Minibinder variants against a Paenibacillaceae general stress protein

The target was the general stress protein 17M-like domain-containing protein from Paenibacillaceae.

Target sequence: MAKLVAAITHTRQDAAMAIEDLKRAGVKKGRISVVARTEEELGIISRDTGLPKPRRGDGNHALFHPLLEVAAILEEQPANVAVIGPASYLLAGAEIGQGSDDFVVGLTGAGIPLEDAREMERGLLNGGFVLFIECEEGQSEFIERLLAAREELVLFPAEALNNMAK

Starting minibinder: NAELEREARERATELEGMVANATPQTFISTERQIIDFLNNLGYQLKQGLITKKAFNETAKRGVRAYKELERKMDAWYRRNGLHHYRHR

Computed backbone of the complex, before any changes:
């Protein structure tokens, strides 16, 4: 059964270092996704870590509007995200911000609890990065311990992300 | 399942009203109810009990309500000189 582990980083360097730790530990590049507002920073991550190039508008329904990008500089306006990796088909081009709900709704539909999705959105709005790591059930504890060694990360363990409302 | 989808829309309307009428005494209870609502919608989508379209439309209302509540809570805490911890 597939599991999801996530982390927020504040800087590109922290994201790249976490990705290198994962790769060194045997996590396949195709299991790692990176989300950010800053497509240019993701491009640097891609070159430095060997992950696939970022996609901003890969979703057929995502619209990048120049006015929205300018308005995203203003704190209360929507912005769009760019994505490296398999999460791109779900999230690339999703809007974030106080007046937008695409990113948070998308994560809730993927089973991520609302409060965690909101924290990820705030991290992105502050210029940070969100990592998603897809793994097998038996691998999640190992990946969580690996990432937890980096105190600068906000870690979301697989059990915390499992949305099993009853 | 059209009944679950209708119930979700009705619940979203109720939660929107609770946020509109929220007071410091009801902030925590209202927040918990929105969280439970959205987590349950995610579960229903994952189980195939509601359509993706119905999920998206109703979840948008829930997320909007949650962000409005956050704004009210933050404003109240700021007026009272307090920092608000909502996550941890």
């Amino acid at each position: 059964m597939a599991k999801l582990v996530a982390a927020i980083t504040h800087t590109r360097q922290d994201a790249a270092m976490a990705i290198e730790d994962l790769k060194r530990a045997g996590v396949k590049k195709g299991r790692i996704s990176v989300v950010a507002r800053t497509e240019e920073e993701l491009g640097i991550i891609s070159r430095d870590t060997g992950l696939p190039k970022p996609r901003r508008g890969d979703g057929n329904h995502a619209l990048f509007h120049p006015l929205l990008e300018v308005a995203a500089i203003l704190e209360e306006q929507p912005a769009n995200v760019a994505v490296i990796g398999p999460a791109s088909y779900l999230l690339a081009g999703a809007e974030i911000g106080q007046g937008s709900d695409d990113f948070v709704v998308g994560l809730t539909g993927a089973g991520i609890p609302l409060e965690d999705a909101r924290e990820m959105e705030r991290g992105l709005l502050n210029g940070g990065f969100v990592l998603f790591i897809e793994c097998e059930e038996g691998q999640s504890e190992f990946i969580e311990r690996l990432l937890a060694a980096r105190e600068e990360l906000v870690l979301f363990p697989a059990e915390a992300l499992n949305n099993m409302a009853k | 399942n059209a009944e679950l989808e209708r119930e979700a829309r009705e619940r979203a309307t109720e939660l929107e009203g609770m946020v509109a009428n929220a007071t410091p005494q009801t902030f925590i209870s209202t927040e918990r109810q929105i969280i439970d609502f959205l987590n349950n919608l995610g579960y229903q989508l994952k189980q195939g009990l509601i359509t993706k379209k119905a999920f998206n439309e109703t979840a948008k209302r829930g997320v909007r309500a949650y962000k409005e509540l956050e704004r009210k809570m933050d404003a109240w805490y700021r007026r009272n000189g307090l920092h608000h911890y909502r996550h941890r």

All structures and effects on binding described here were computed, and none was measured.

1. The first trial put N39->Y + E70->S into the starting design, which was the initial template. Binder N39, on helix 2, hydrogen-bonded to target L114 and N163, while E70, on helix 3, formed salt bridges with target R118 and R122. The variant was predicted to be a weaker binder than the template. It could not be placed reliably, but serine cannot make those salt bridges, and either substitution may have contributed.

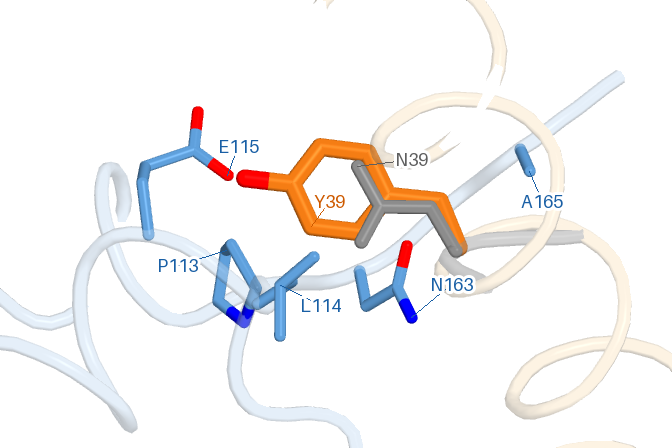
N39->Y overlaid on the template's pose, with the old side chain gray, the new one orange and target residues, including L114 and N163, blue. Throughout, dashed lines are the polar contacts of just the one model drawn; the text follows the consensus of the predictions, so the two can differ.

2. A59->G + K67->G removed two side chains from helix 3. Binder A59 rested against target V105, and K67 hydrogen-bonded to the target backbone at G97 and S100, lay along R118 and paired with E121. With both glycines, the complex was predicted to be less stable. Its geometry was uncertain, but lost contacts and a floppier helix were both plausible causes.

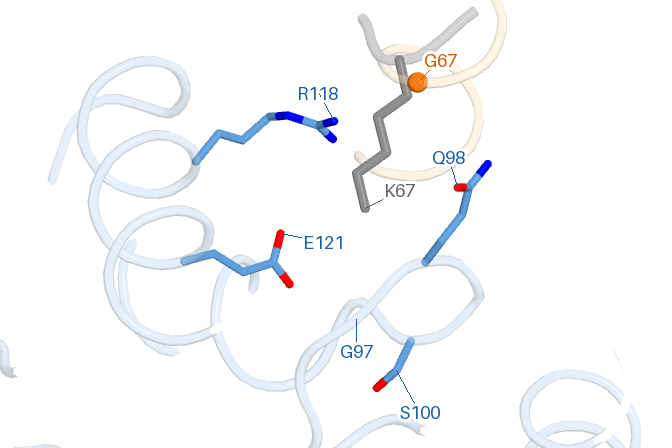
K67->G with target G97, S100, R118 and E121.

3. N39->I + A59->L replaced the binder's amide beside target L114 and its methyl group against target V105. In the model, the pair seemed unfavorable to binding. No dependable structure emerged, though isoleucine lacks the amide's hydrogen bonding and leucine may have been too large for its site.

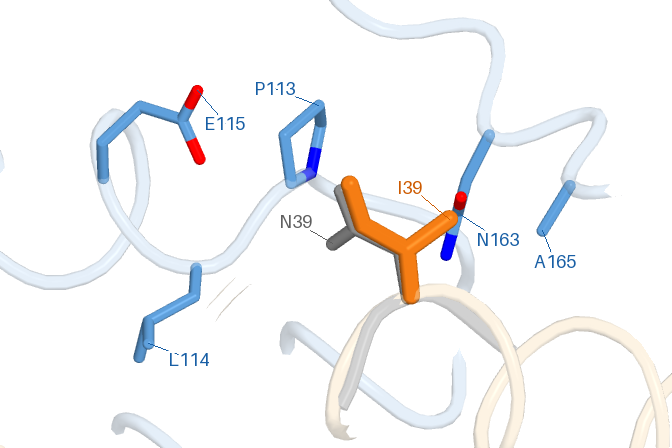
N39->I overlaid on the template's pose, near target P113, L114 and N163.

4. F55->M exchanged the helix 3 ring that lay across target V105, T108 and G109. Set against the template, the variant was predicted to bind more weakly. The methionine's contacts were unresolved, but a flexible chain probably covered this patch of target helix less well than a flat ring.

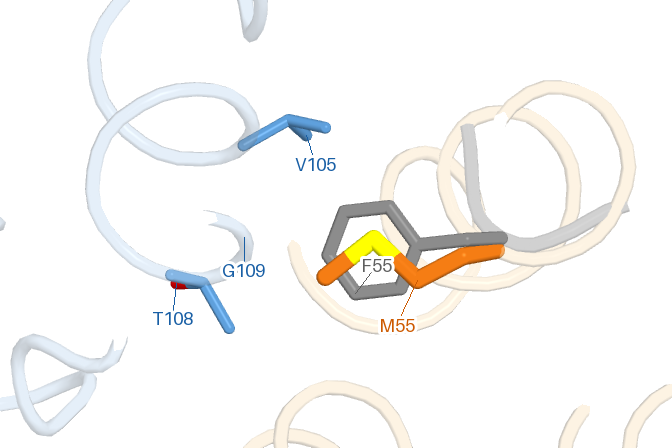
F55->M overlaid on the template's pose, with target V105, T108 and G109.

5. N39->M changed only the binder asparagine that bonded to the backbone of target L114 and touched N163. Grafting it onto the template loosened the predicted grip. The model settled on no clear arrangement, but the result suggested that a polar side chain mattered here.

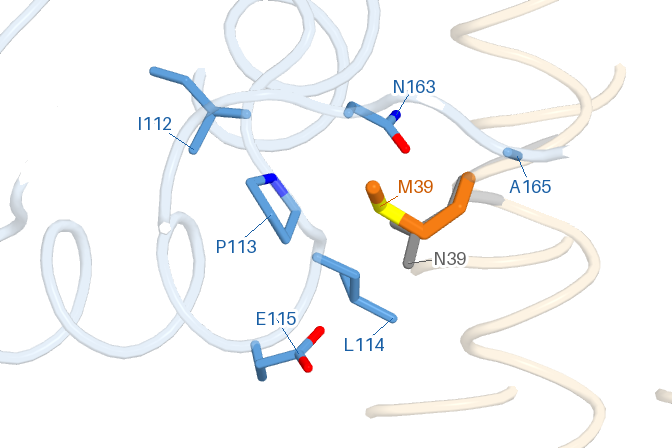
N39->M overlaid on the template's pose, near target P113, L114 and N163.

6. G42->Q + K67->H altered a helix 2 glycine that only grazed target T108 and N163, along with the lysine reaching target G97, S100 and E121. This variant was computed to be a weaker binder than the template. Its placement was unclear. Histidine, shorter and mostly neutral, may have failed to replace the lysine, or glutamine may have crowded the interface.

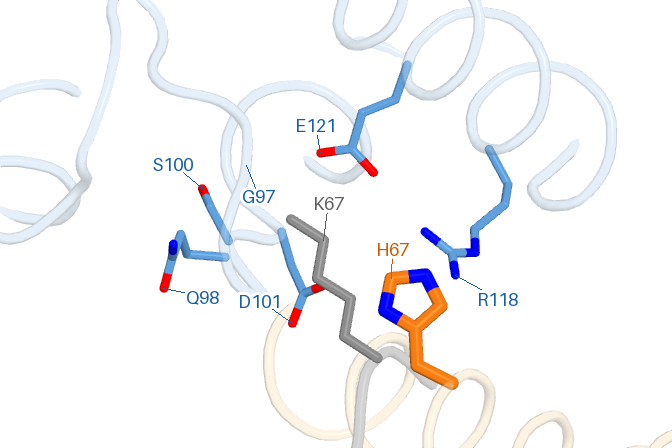
K67->H with target G97, S100, D101 and E121.

7. N39->Q lengthened the binder's amide side chain beside target L114 and N163 by one methylene. With this substitution the complex was predicted to be more stable, and the variant became the template. Q39 gave up the bond to target L114, hydrogen-bonded to the target's N163 backbone and touched M164 and A165. Binder I35 also gained contact with target L114, and binder L38 with target T108. Keeping an amide while extending its reach may have let helix 2 seat better.

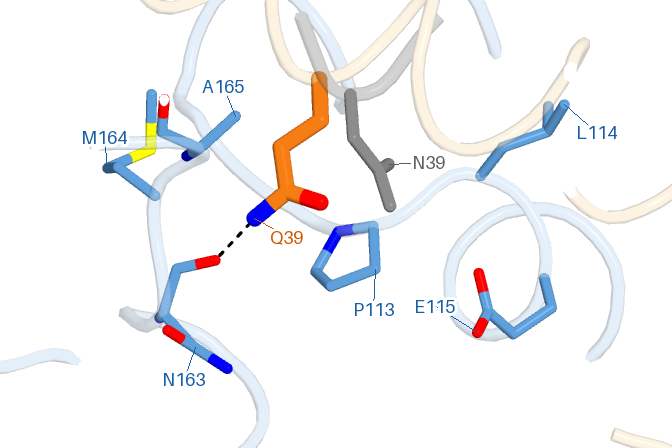
N39->Q with target L114, N163, M164 and A165.

8. L38->V + R86->H shortened a helix 2 leucine touching target T108 and L114, and replaced a loop arginine that had no lasting partner in this template. The pair appeared favorable to predicted binding, and both were carried forward. V38 kept the leucine's partners, H86 made no consistent contact, and binder I35 lost target L114. These contacts did not explain the gain, and neither substitution was tested alone.

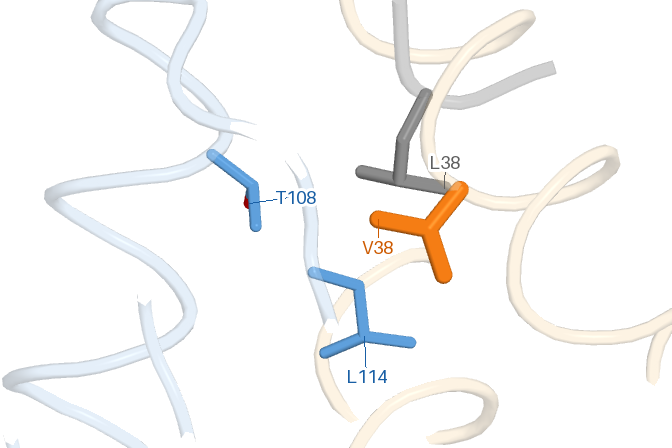
L38->V with target T108 and L114.

9. V38->W + F55->T enlarged the binder residue facing target T108 and L114 and shrank the one over target T108 and G109. Compared with the template, the variant was predicted to bind far more weakly. No trustworthy complex was obtained. Tryptophan may have overfilled a site that accepted valine or leucine, while threonine sacrificed the ring's broad surface.

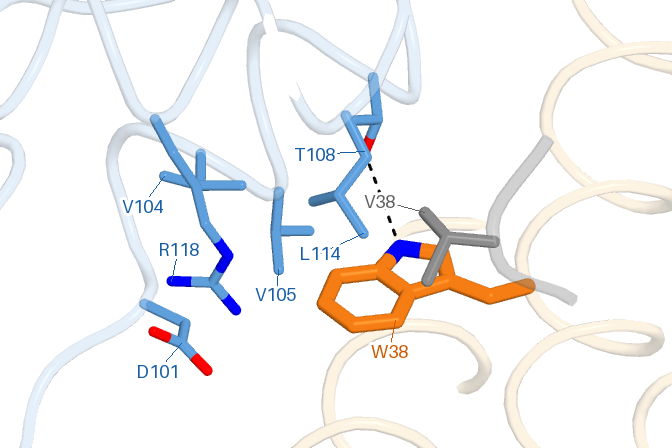
V38->W with target V104, T108, L114 and R118.

10. Q39->W + Y66->N replaced the binder glutamine, by now only brushing target P113 and M164, and a helix 3 tyrosine lying against target L114 and R118. Adding both to the template loosened its modelled hold. W39 touched target N163, while N66 still met target L114 and hydrogen-bonded to R118. That bond perhaps failed to repay the lost aromatic surface, although the tryptophan could also have been responsible.

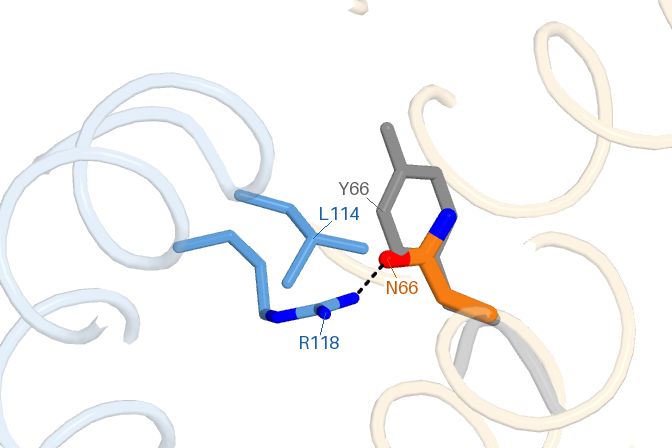
Y66->N with target L114 and R118, the template overlaid on the variant's pose.

11. F55->I put a branched aliphatic side chain in place of the binder's ring over target T108 and G109. The variant was predicted to be a far weaker binder than the template. Its contacts could not be assigned, but hydrophobicity alone was apparently not enough here.

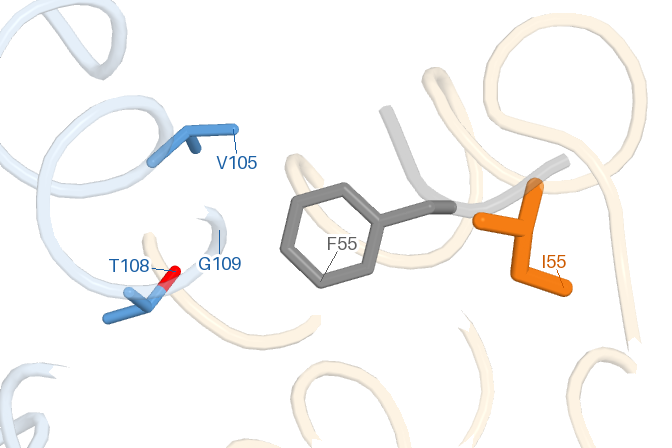
F55->I overlaid on the template's pose, with target V105, T108 and G109.

12. F55->L placed leucine at that same binder position, opposite target T108 and G109. The resulting complex was expected to be far less stable, and it again lacked a reliable structure. Leucine suits helices well, so the shortcoming it shared with methionine and isoleucine was most likely the missing aromatic face.

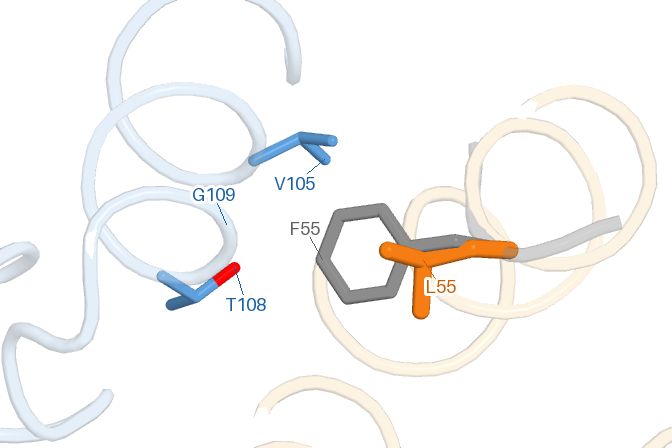
F55->L overlaid on the template's pose, with target V105, T108 and G109.

13. K67->R kept the charge of the binder lysine that engaged target G97, Q98, S100, R118 and E121. In the template, it seemed unfavorable to computed binding. Arginine retained most of those partners and added a salt bridge to target D101, but lost Q98. Binder K46 gained target A110, whereas binder F55 and V63 lost target T108 and V105, respectively. The bulkier head group may have nudged helix 3 out of its best packing.

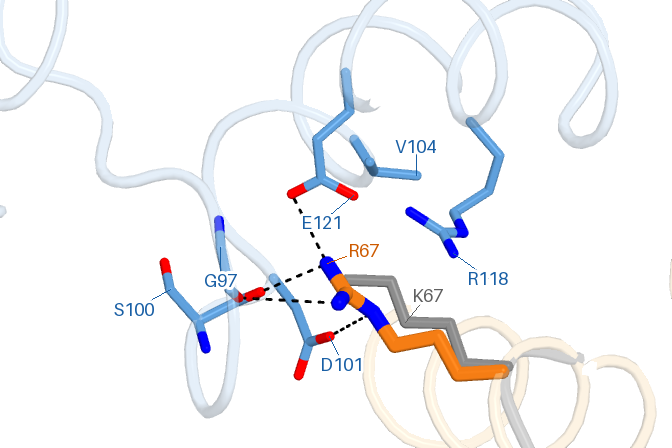
K67->R with target G97, S100, D101 and E121, the template overlaid on the variant's pose.

14. V63->T + R64->D changed neighbours on helix 3: the valine nestled among target D101, V104 and V105, and the arginine formed a salt bridge with D101. Relative to the template, predicted binding was far weaker. The variant had no well-defined position on the target. Aspartate would probably repel target D101, and threonine would bring a hydroxyl into a largely nonpolar contact, but their effects were not separated.

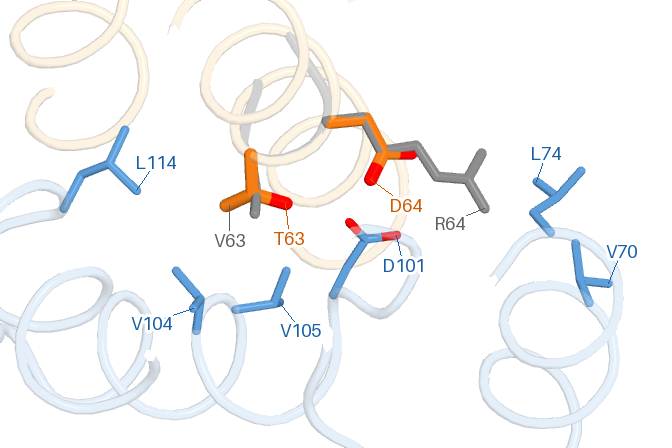
V63->T + R64->D overlaid on the template's pose, with target D101, V104 and V105.

15. Q39->N + K46->R changed two lightly engaged helix 2 residues, the glutamine skimming target P113 and M164 and the lysine just reaching target G109. Grafting them onto the template improved its predicted grip, and both were kept. N39 touched target P113 and regained its bond to the L114 backbone. R46 hydrogen-bonded to the target backbone at T108 and G109 and lay against G111. Binder L45 gained target G109, while binder F55 and K60 lost target T108 and D101, respectively. Arginine suits the exposed carbonyls at a helix end, and glutamine had earlier outperformed asparagine, so R46 was a plausible contributor, though it was never isolated.

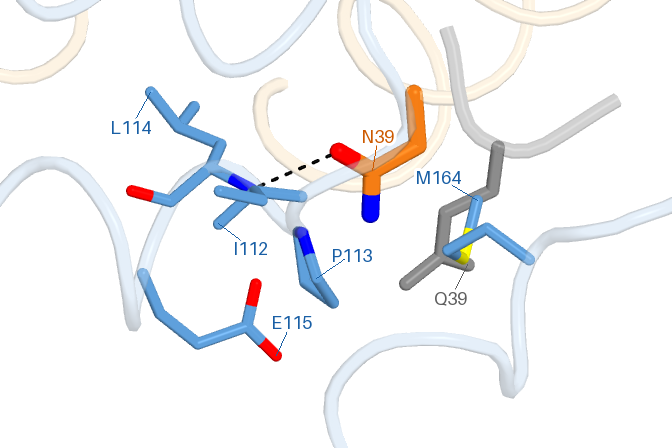
Q39->N with target P113, L114 and M164.

16. Q47->M + K52->N replaced a helix 2 glutamine with no regular target partner and a helix 3 lysine touching target I73. The variant was about the same as the template in predicted binding and was not adopted. Neither new side chain held a contact, suggesting that the one with target I73 was worth little.

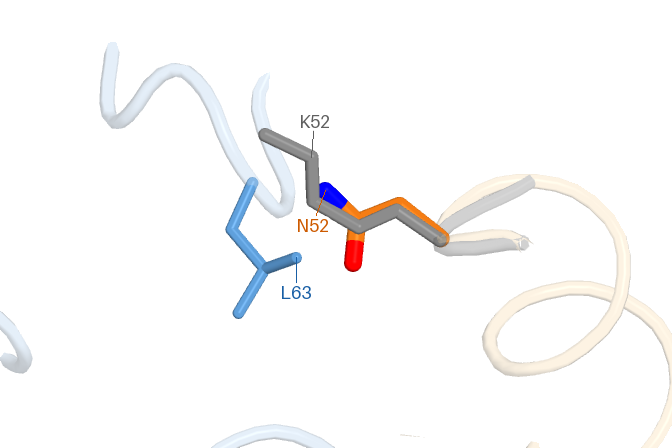
K52->N with target L63, the template overlaid on the variant's pose.

The best design was that of trial 15, which was predicted to bind far better than the start. It carried L38->V + K46->R + R86->H, with position 39 back at asparagine.

Final sequence: NAELEREARERATELEGMVANATPQTFISTERQIIDFVNNLGYQLRQGLITKKAFNETAKRGVRAYKELERKMDAWYRRNGLHHYHHR

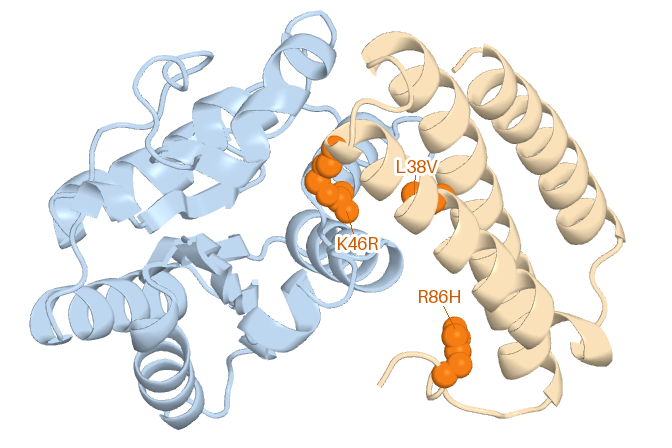
The final complex, with the target pale blue, the binder pale orange and side chains that differ from the start as orange spheres.

Overall, the predictions favored a binder that covered target V104, V105, T108, G109 and L114 with closely fitting nonpolar surfaces. The clearest requirement was phenylalanine at binder position 55, accompanied in the best design by compact V38, A59 and V63 and aromatic Y66. Around this core they favored an amide at 39 to bond with the target backbone, and lysine at 67 to reach target G97, S100 and E121. The best design also set binder R46 against the target's T108 and G109 backbone, R64 against target D101, and E70 against target R118 and R122.

The predictions argued directly against aliphatic replacements at binder position 55, methionine at 39 and even arginine at 67. Evidence from paired substitutions, which was less certain, also counted against other hydrophobic residues at 39, added bulk at 38, 42 or 59, glycines in helix 3, small polar residues at 63, 66 or 70, and an acid facing target D101.